The target is a Nudix hydrolase domain-containing protein: MIKWSVTTLHFLLYNIIVIISAEYQYKFCPSCANPLHKKLINGKKRLTCNKCGFVFWNNPKPTTSVILNKDGKVLMLKRLYDPFKNYWVLPGGYIEYEENPEIAITREAKEETGLDITIDGVVYTYLIDTDPRGNSIDIVFRGIISAGKIKLLEHNQFRFFSPDKLPHLIAYKHREAINIWRKNNA

The starting minibinder: GSAEEERRARLEARQEELRKEIRILIERALNAHADGDDKETDEIMKEILKLVAEFQEVKRQLE

Computed backbone of the complex, before any changes:
Amino acid sequence: MIKWSVTTLHFLLYNIIVIISAEYQYKFCPSCANPLHKKLINGKKRLTCNKCGFVFWNNPKPTTSVILNKDGKVLMLKRLYDPFKNYWVLPGGYIEYEENPEIAITREAKEETGLDITIDGVVYTYLIDTDPRGNSIDIVFRGIISAGKIKLLEHNQFRFFSPDKLPHLIAYKHREAINIWRKNNA
Amino acid sequence: GSAEEERRARLEARQEELRKEIRILIERALNAHADGDDKETDEIMKEILKLVAEFQEVKRQLE
């Protein structure tokens, strides 16, 4: 039995993620419908349209999450669908095209939980590289519940967890975010 | 399609299945490790490495 150090475990898992990563296999340009081809640009092969010059940069998508504290406990939602079905997550979601991140997370919290919140700073930012739908940047905010009753729309459960007794299955790096929050706001 | 097309489709489907399974196991390993469960962490890591080896073999057959 191997006892894994944090550094060794994370290094190996990162390399495994790189090994198994899929490139998007788009066939046609979204601008002009001509075929896309791989072309070396700035040291990386990128899908490019030879007709109109479109380049698929494959940037990670922006997402937000929020730590909501009630009596020292953190609100988490249980995922209903894959990926990571039955894992616990912070409330959150993708940032829409015209949204500032603070607006996006306020909207997501209302949609997912029914709660009205205000934002009290950023706790943590990180790359989500374990989601099979693709990579994302997650901005984790600290929020304050200002009004509302919890009303779930997209998840099958919610709970307030003591940061000392977090659930076994947490997706993404929300466990790390909660630990950072705990240390800074104990 | 042809028998070769069907074989490639099957291999591609298996590769995607492995990718999804490995990613889920990575999350499980990280959670087990954070809980201090060294036995479960080691068991999951052994499974991850087994699946990665199969993933690489499938990739080789597709090349």
């Amino acid at each position: 039995m191997i006892k894994w150090s944090v550094t060794t475990l994370h290094f190996l898992l990162y390399n495994i993620i790189v090994i198994i990563s899929a490139e998007y296999q788009y066939k046609f340009c979204p601008s002009c419908a001509n075929p896309l081809h791989k072309k070396l640009i700035n040291g990386k092969k990128r899908l490019t349209c030879n007709k109109c010059g479109f380049v698929f940069w494959n940037n990670p998508k922006p997402t937000t999450s929020v730590i909501l504290n009630k009596d020292g406990k953190v609100l988490m939602l249980k995922r209903l669908y894959d990926p990571f079905k039955n894992y616990w997550v912070l409330p959150g979601g993708y940032i829409e095209y015209e949204e500032n991140p603070e607006i996006a997370i306020t909207r997501e919290a209302k949609e997912e939980t029914g709660l009205d919140i205000t934002i009290d700073g950023v706790v943590y930012t990180y790359l989500i590289d374990t989601d099979p739908r693709g990579n994302s940047i997650d901005i984790v905010f600290r929020g304050i519940i200002s009004a509302g009753k919890i009303k779930l729309l997209e998840h099958n459960q919610f709970r307030f967890f003591s940061p000392d007794k977090l659930p076994h299955l947490i997706a993404y790096k929300h466990r790390e975010a909660i630990n950072i929050w705990r240390k800074n706001n104990a | 399609g042809s028998a070769e097309e069907e074989r490639r489709a099957r291999l591609e489907a298996r590769q995607e299945e492995l990718r999804k399974e490995i990613r889920i196991l990575i999350e499980r390993a990280l959670n087990a490790h954070a809980d201090g469960d060294d036995k479960e962490t080691d068991e999951i890591m052994k499974e991850i490495l087994k699946l990665v080896a199969e993933f690489q073999e499938v990739k080789r057959q597709l090349e």

All structures and binding effects described here are computed predictions, and none has been measured.

How does the binder fare with alanine in place of Leu30 in its first helix and methionine in place of Phe55 in its second?

Prediction: The modelled interaction gets weaker. Leu30 rests against the target's His10 and Leu13, whereas alanine only grazes Leu13 and Leu169. Methionine keeps the contact with target Ile20 but loses Ile19. Reduced hydrophobic packing is a likely cause, though neither mutation can be blamed alone. Both are dropped.

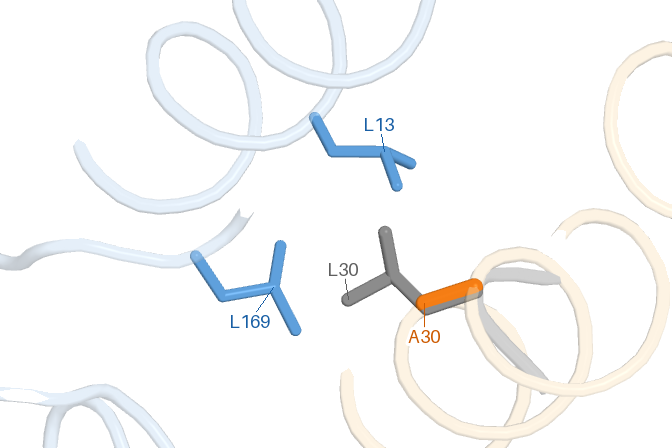
Alanine (orange) in place of Leu30 (gray) near target Leu13 and Leu169 (blue), with the old binder laid onto the new pose. Throughout, dashed lines are the polar contacts of just the one model drawn; the text counts only contacts that most of the models share.

What happens with alanine in place of Lys20 and histidine in place of Arg23, both in the binder's first helix?

Prediction: The design ranks about level with the start and is not kept. Alanine gives up most of lysine's contact with target Pro132. Histidine still meets target Thr130 and Pro132, adds Ile20, and hydrogen-bonds to the backbone of Thr130 instead of Asp129. Neither long, positive side chain seems essential.

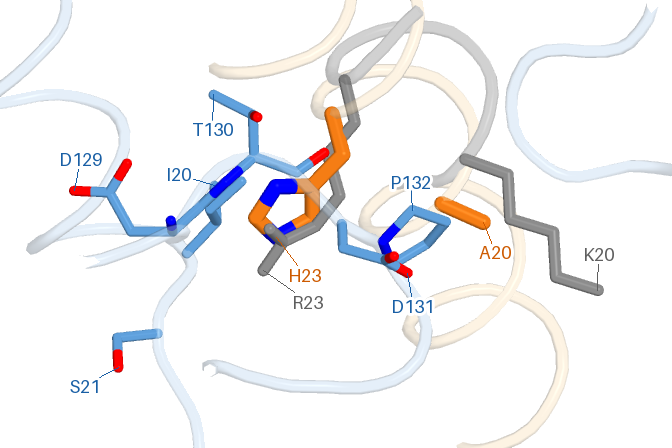
Alanine in place of Lys20 and histidine in place of Arg23, with target Ile20, Asp129, Thr130 and Pro132.

What does leucine in place of Arg19 do in the binder's first helix?

Prediction: It is predicted to weaken binding greatly, so arginine stays. Arg19 lies against target Ile20 and Ala22 and hydrogen-bonds to the backbone of Ile20. Leucine's side chain cannot make that bond, which may explain the loss, but the design cannot be placed reliably on the target.

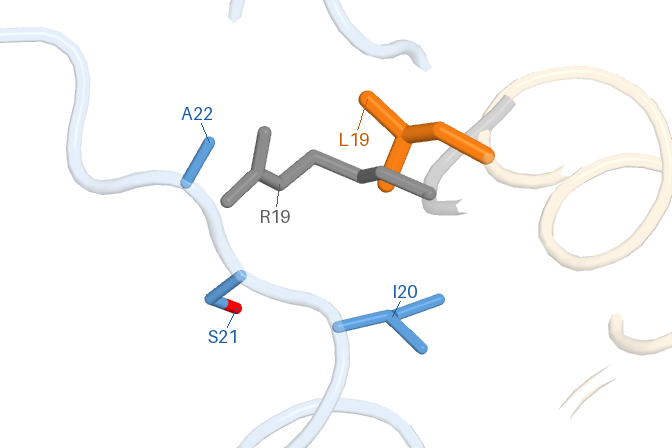
Leucine in place of Arg19, with target Ile20, Ser21 and Ala22.

Further along that helix, what is the effect of aspartate in place of Glu27?

Prediction: Modelled binding is essentially unchanged, and the mutation is set aside. Glu27 touches target Phe84, Thr130 and Ala171, hydrogen-bonding to Thr130 and the backbone of Tyr172. The shorter aspartate holds none of these steadily, and binder Arg23 also loses its contacts. The contacts do not explain why this costs so little.

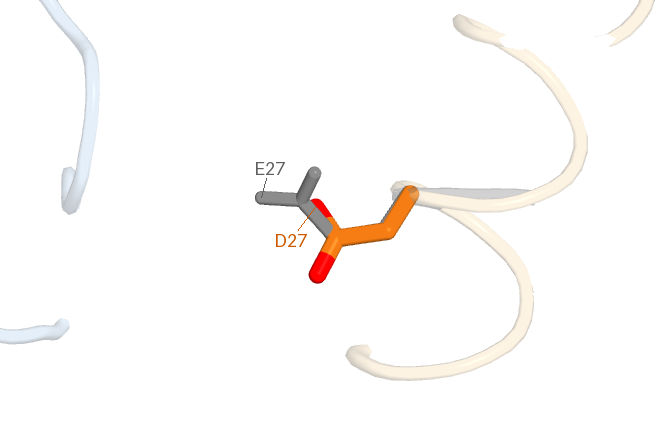
Aspartate in place of Glu27, with the old binder laid onto the new pose.

How does a charge reversal in the binder's second helix, arginine in place of Glu40, compare?

Prediction: It ranks about the same and is not adopted. Glutamate only brushes target His168, and arginine finds no lasting partner, so charge here appears to matter little. Binder Arg23 again loses its contacts without evident cost.

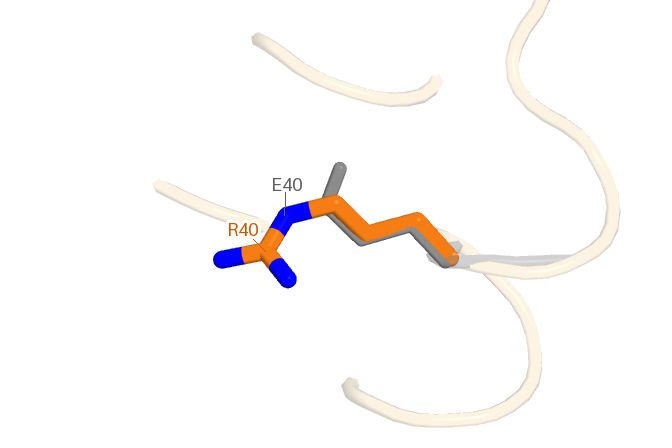
Arginine in place of Glu40, with the old binder laid onto the new pose.

What follows from valine in place of Asn31 in the binder's first helix and leucine in place of Met45 in its second?

Prediction: The pair is predicted to weaken binding and is discarded. Asn31 nestles against target His168, Leu169 and Ile170, hydrogen-bonding to the Ile170 backbone and to Arg175. Nonpolar valine merely skims Leu169. Leucine keeps methionine's contacts with target Trp4 and Leu9 but misses Leu12 and Leu13. The lost hydrogen bonds, the shorter reach, or both could be responsible.

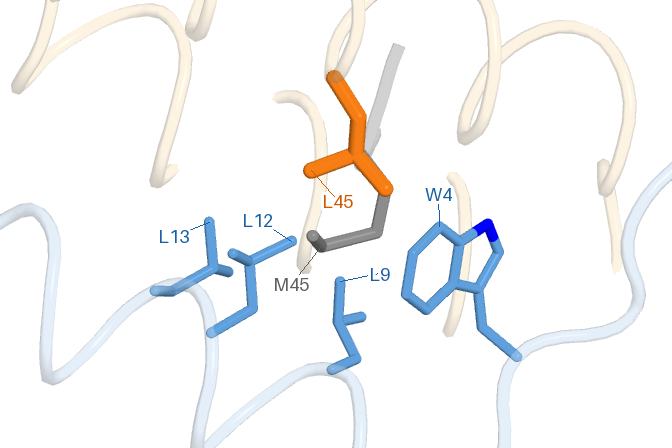
Leucine in place of Met45, with target Trp4, Leu9, Leu12 and Leu13.

What about threonine in place of Ala34, late in the binder's first helix?

Prediction: The ranking hardly moves, and alanine stays. Ala34 touches target Arg175, while the larger, polar threonine makes no stable contact, suggesting that this small contact contributes little.

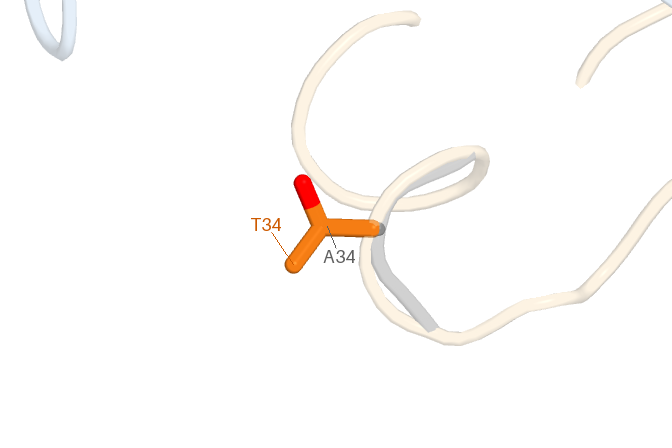
Threonine in place of Ala34, with the old binder laid onto the new pose.

In the same helix, how do isoleucine in place of Leu30 and valine in place of Ala32 fare?

Prediction: The modelled interaction is about as strong as before, and neither is kept. Isoleucine retains target Leu13 but loses His10, and valine loses alanine's faint contact with target His168. Given the earlier design with alanine at position 30, hydrophobic bulk against Leu13 may be what counts, although both designs carry a second mutation.

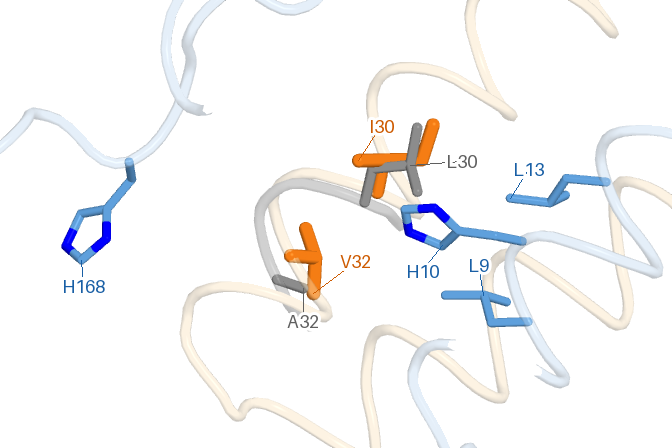
Isoleucine in place of Leu30 and valine in place of Ala32, with target Leu9, His10, Leu13 and His168.

What does glutamine in place of Glu40 do in the binder's second helix?

Prediction: Computed binding holds level, so the start remains the best design so far. Glutamate's marginal contact with target His168 gives way to no consistent contact. Negative, positive and neutral side chains all appear tolerated here.

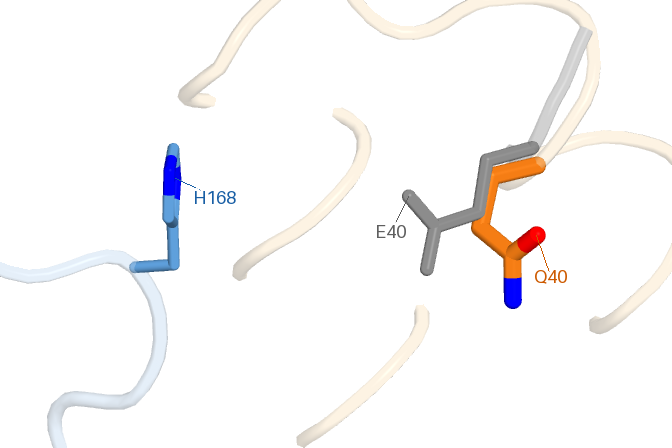
Glutamine in place of Glu40, with target His168.

How does the binder respond to leucine in place of Glu27 in its first helix and isoleucine in place of Lys39 in its second?

Prediction: The design ranks much the same and is not carried forward. Leucine gives up glutamate's hydrogen bonds but lies against target Phe84, Tyr87, Ala171 and Tyr172, so packing among aromatic residues may compensate. Isoleucine touches target Met1, as lysine does.

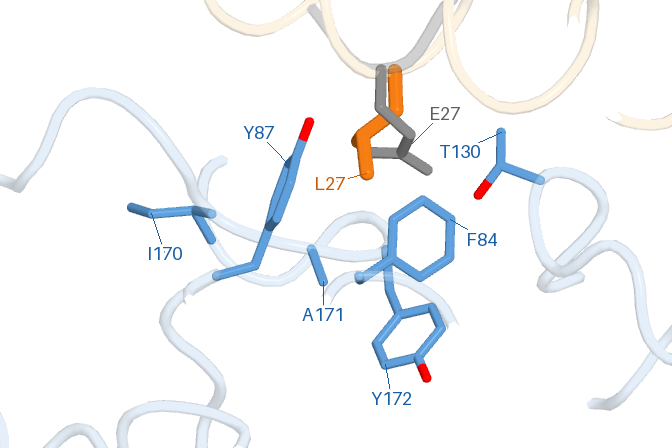
Leucine in place of Glu27, with target Phe84, Tyr87, Thr130, Ala171 and Tyr172.

What is the effect of phenylalanine in place of Arg19 in the binder's first helix?

Prediction: The design ranks worse and is dropped. Its placement is too uncertain to tell what replaces arginine's contacts with target Ile20 and Ala22. Like leucine, phenylalanine has no side-chain donor for the Ile20 backbone, suggesting that hydrophobic bulk alone is insufficient here.

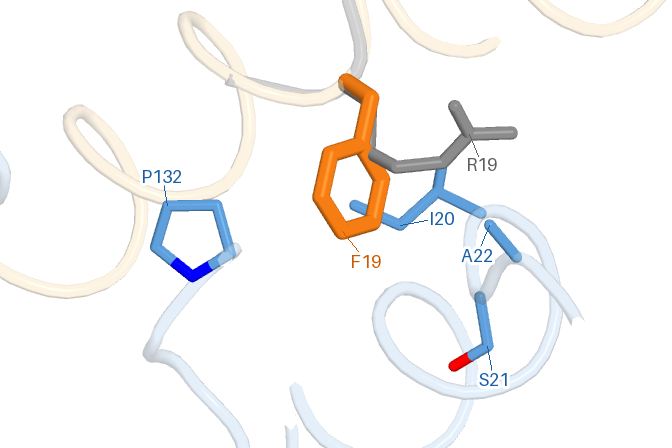
Phenylalanine in place of Arg19, laid onto the earlier design's pose, with target Ile20, Ser21, Ala22 and Pro132.

What happens with alanine in place of Glu63, at the binder's C-terminal tip?

Prediction: The modelled interaction gets stronger, making this the best design so far. Neither residue makes lasting contact with the target. Elsewhere, binder Ile24 takes over from Arg23 against target Pro132. Removing a negative charge might help indirectly, but the contacts offer no clear explanation.

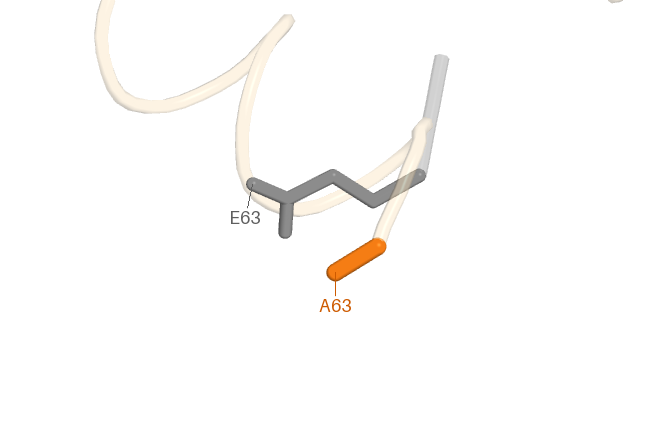
Alanine in place of Glu63, with no target residue close enough to show.

With Ala63 retained, what does tyrosine in place of Ile22 do in the binder's first helix?

Prediction: It ranks far worse than the best design so far, and isoleucine stays. Ile22 sits against target Ile20, part of a hydrophobic helix. Tyrosine's larger ring and polar hydroxyl may fit poorly there, though no trustworthy bound arrangement emerges to confirm this.

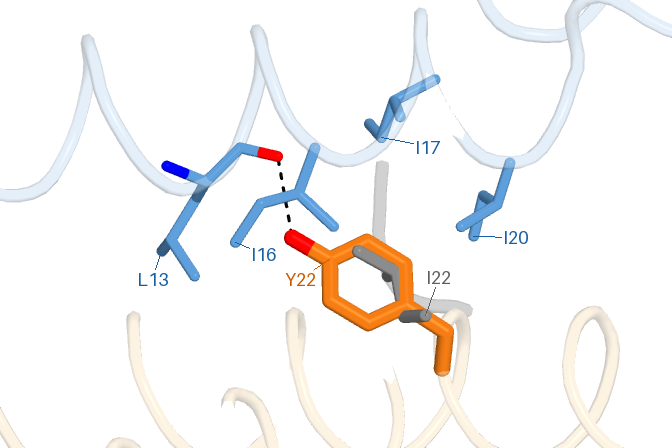
Tyrosine in place of Ile22, with target Leu13, Ile16, Ile17 and Ile20.

How does glutamine in place of Glu27, in the binder's first helix, compare?

Prediction: This mutation is predicted to strengthen binding and joins Ala63 in the best design so far. Glutamine preserves glutamate's contacts, adds packing against target Tyr172 and gains a hydrogen bond to the backbone of target Ile170. Its amide can donate as well as accept hydrogen bonds, which plausibly suits this loop. The gain comes despite losses elsewhere, including the bond from binder Asn31 to target Arg175.

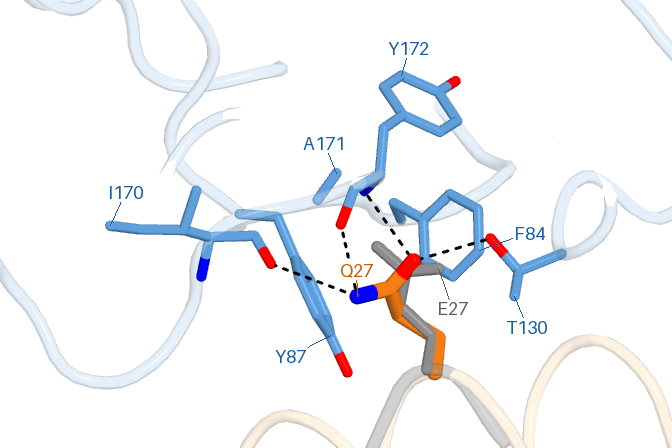
Glutamine in place of Glu27, with target Phe84, Thr130, Ile170, Ala171 and Tyr172.

In that same helix, what follows from lysine in place of Arg23 together with aspartate in place of Gln27?

Prediction: The design ranks better, and both mutations are kept. Lysine still touches target Thr130 but lacks the hydrogen bonds that arginine makes in the preceding design, to Asn135 and the backbones of Asp129 and Asp131. Aspartate keeps target Phe84 and the bonds to Thr130 and the Tyr172 backbone, but loses the bond to Ile170. Elsewhere, binder Ile26, Arg28 and Asp35 gain contacts with target Ile16, Tyr87 and Arg175, respectively. Aspartate alone is neutral in the starting design, so the benefit may come from lysine or from the combination reseating the helix.

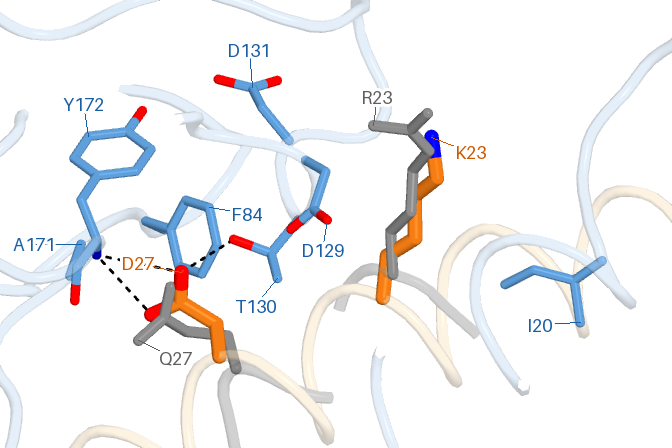
Lysine in place of Arg23 and aspartate in place of Gln27, with target Phe84, Asp129, Thr130, Asp131 and Tyr172.

The best design overall carries Lys23, Asp27 and Ala63, ranks far better than the start, and has a confidently predicted interface: GSAEEERRARLEARQEELRKEIKILIDRALNAHADGDDKETDEIMKEILKLVAEFQEVKRQLA

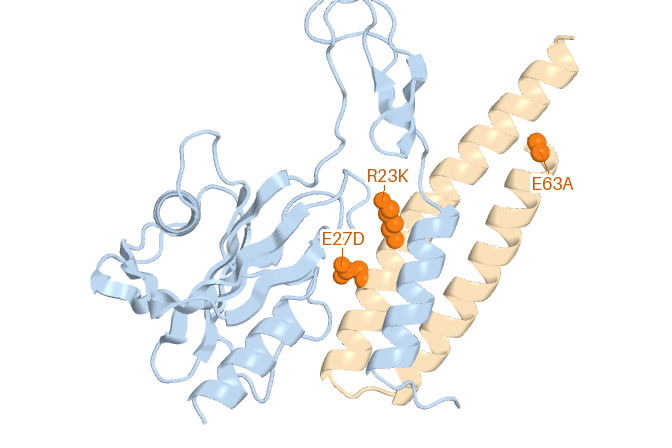
The final complex, with the target pale blue, the binder pale orange and the side chains that differ from the start as orange spheres.

The predictions favor a binder that covers the target's N-terminal region, from Trp4 to Ile20, with hydrophobic side chains, here Ile22, Ile26, Leu30, Met45, Val52 and Phe55. They also favor polar partners for exposed target backbone: binder Arg19 beside target Ile20, and probably binder Asn31 beside the loop around target His168. Binder His33 and Asp42 hydrogen-bond to target Trp4, and binder Asp35 pairs with target Arg175, though these positions are untested.

Binder position 27 accepts several chemistries, with glutamine, or aspartate alongside Lys23, faring best. Alanine is preferred to glutamate at position 63, and position 40 is permissive. The changes to avoid are hydrophobic replacements for Arg19, tyrosine at 22, and the paired mutations that trim contacts at 30 and 55 or at 31 and 45.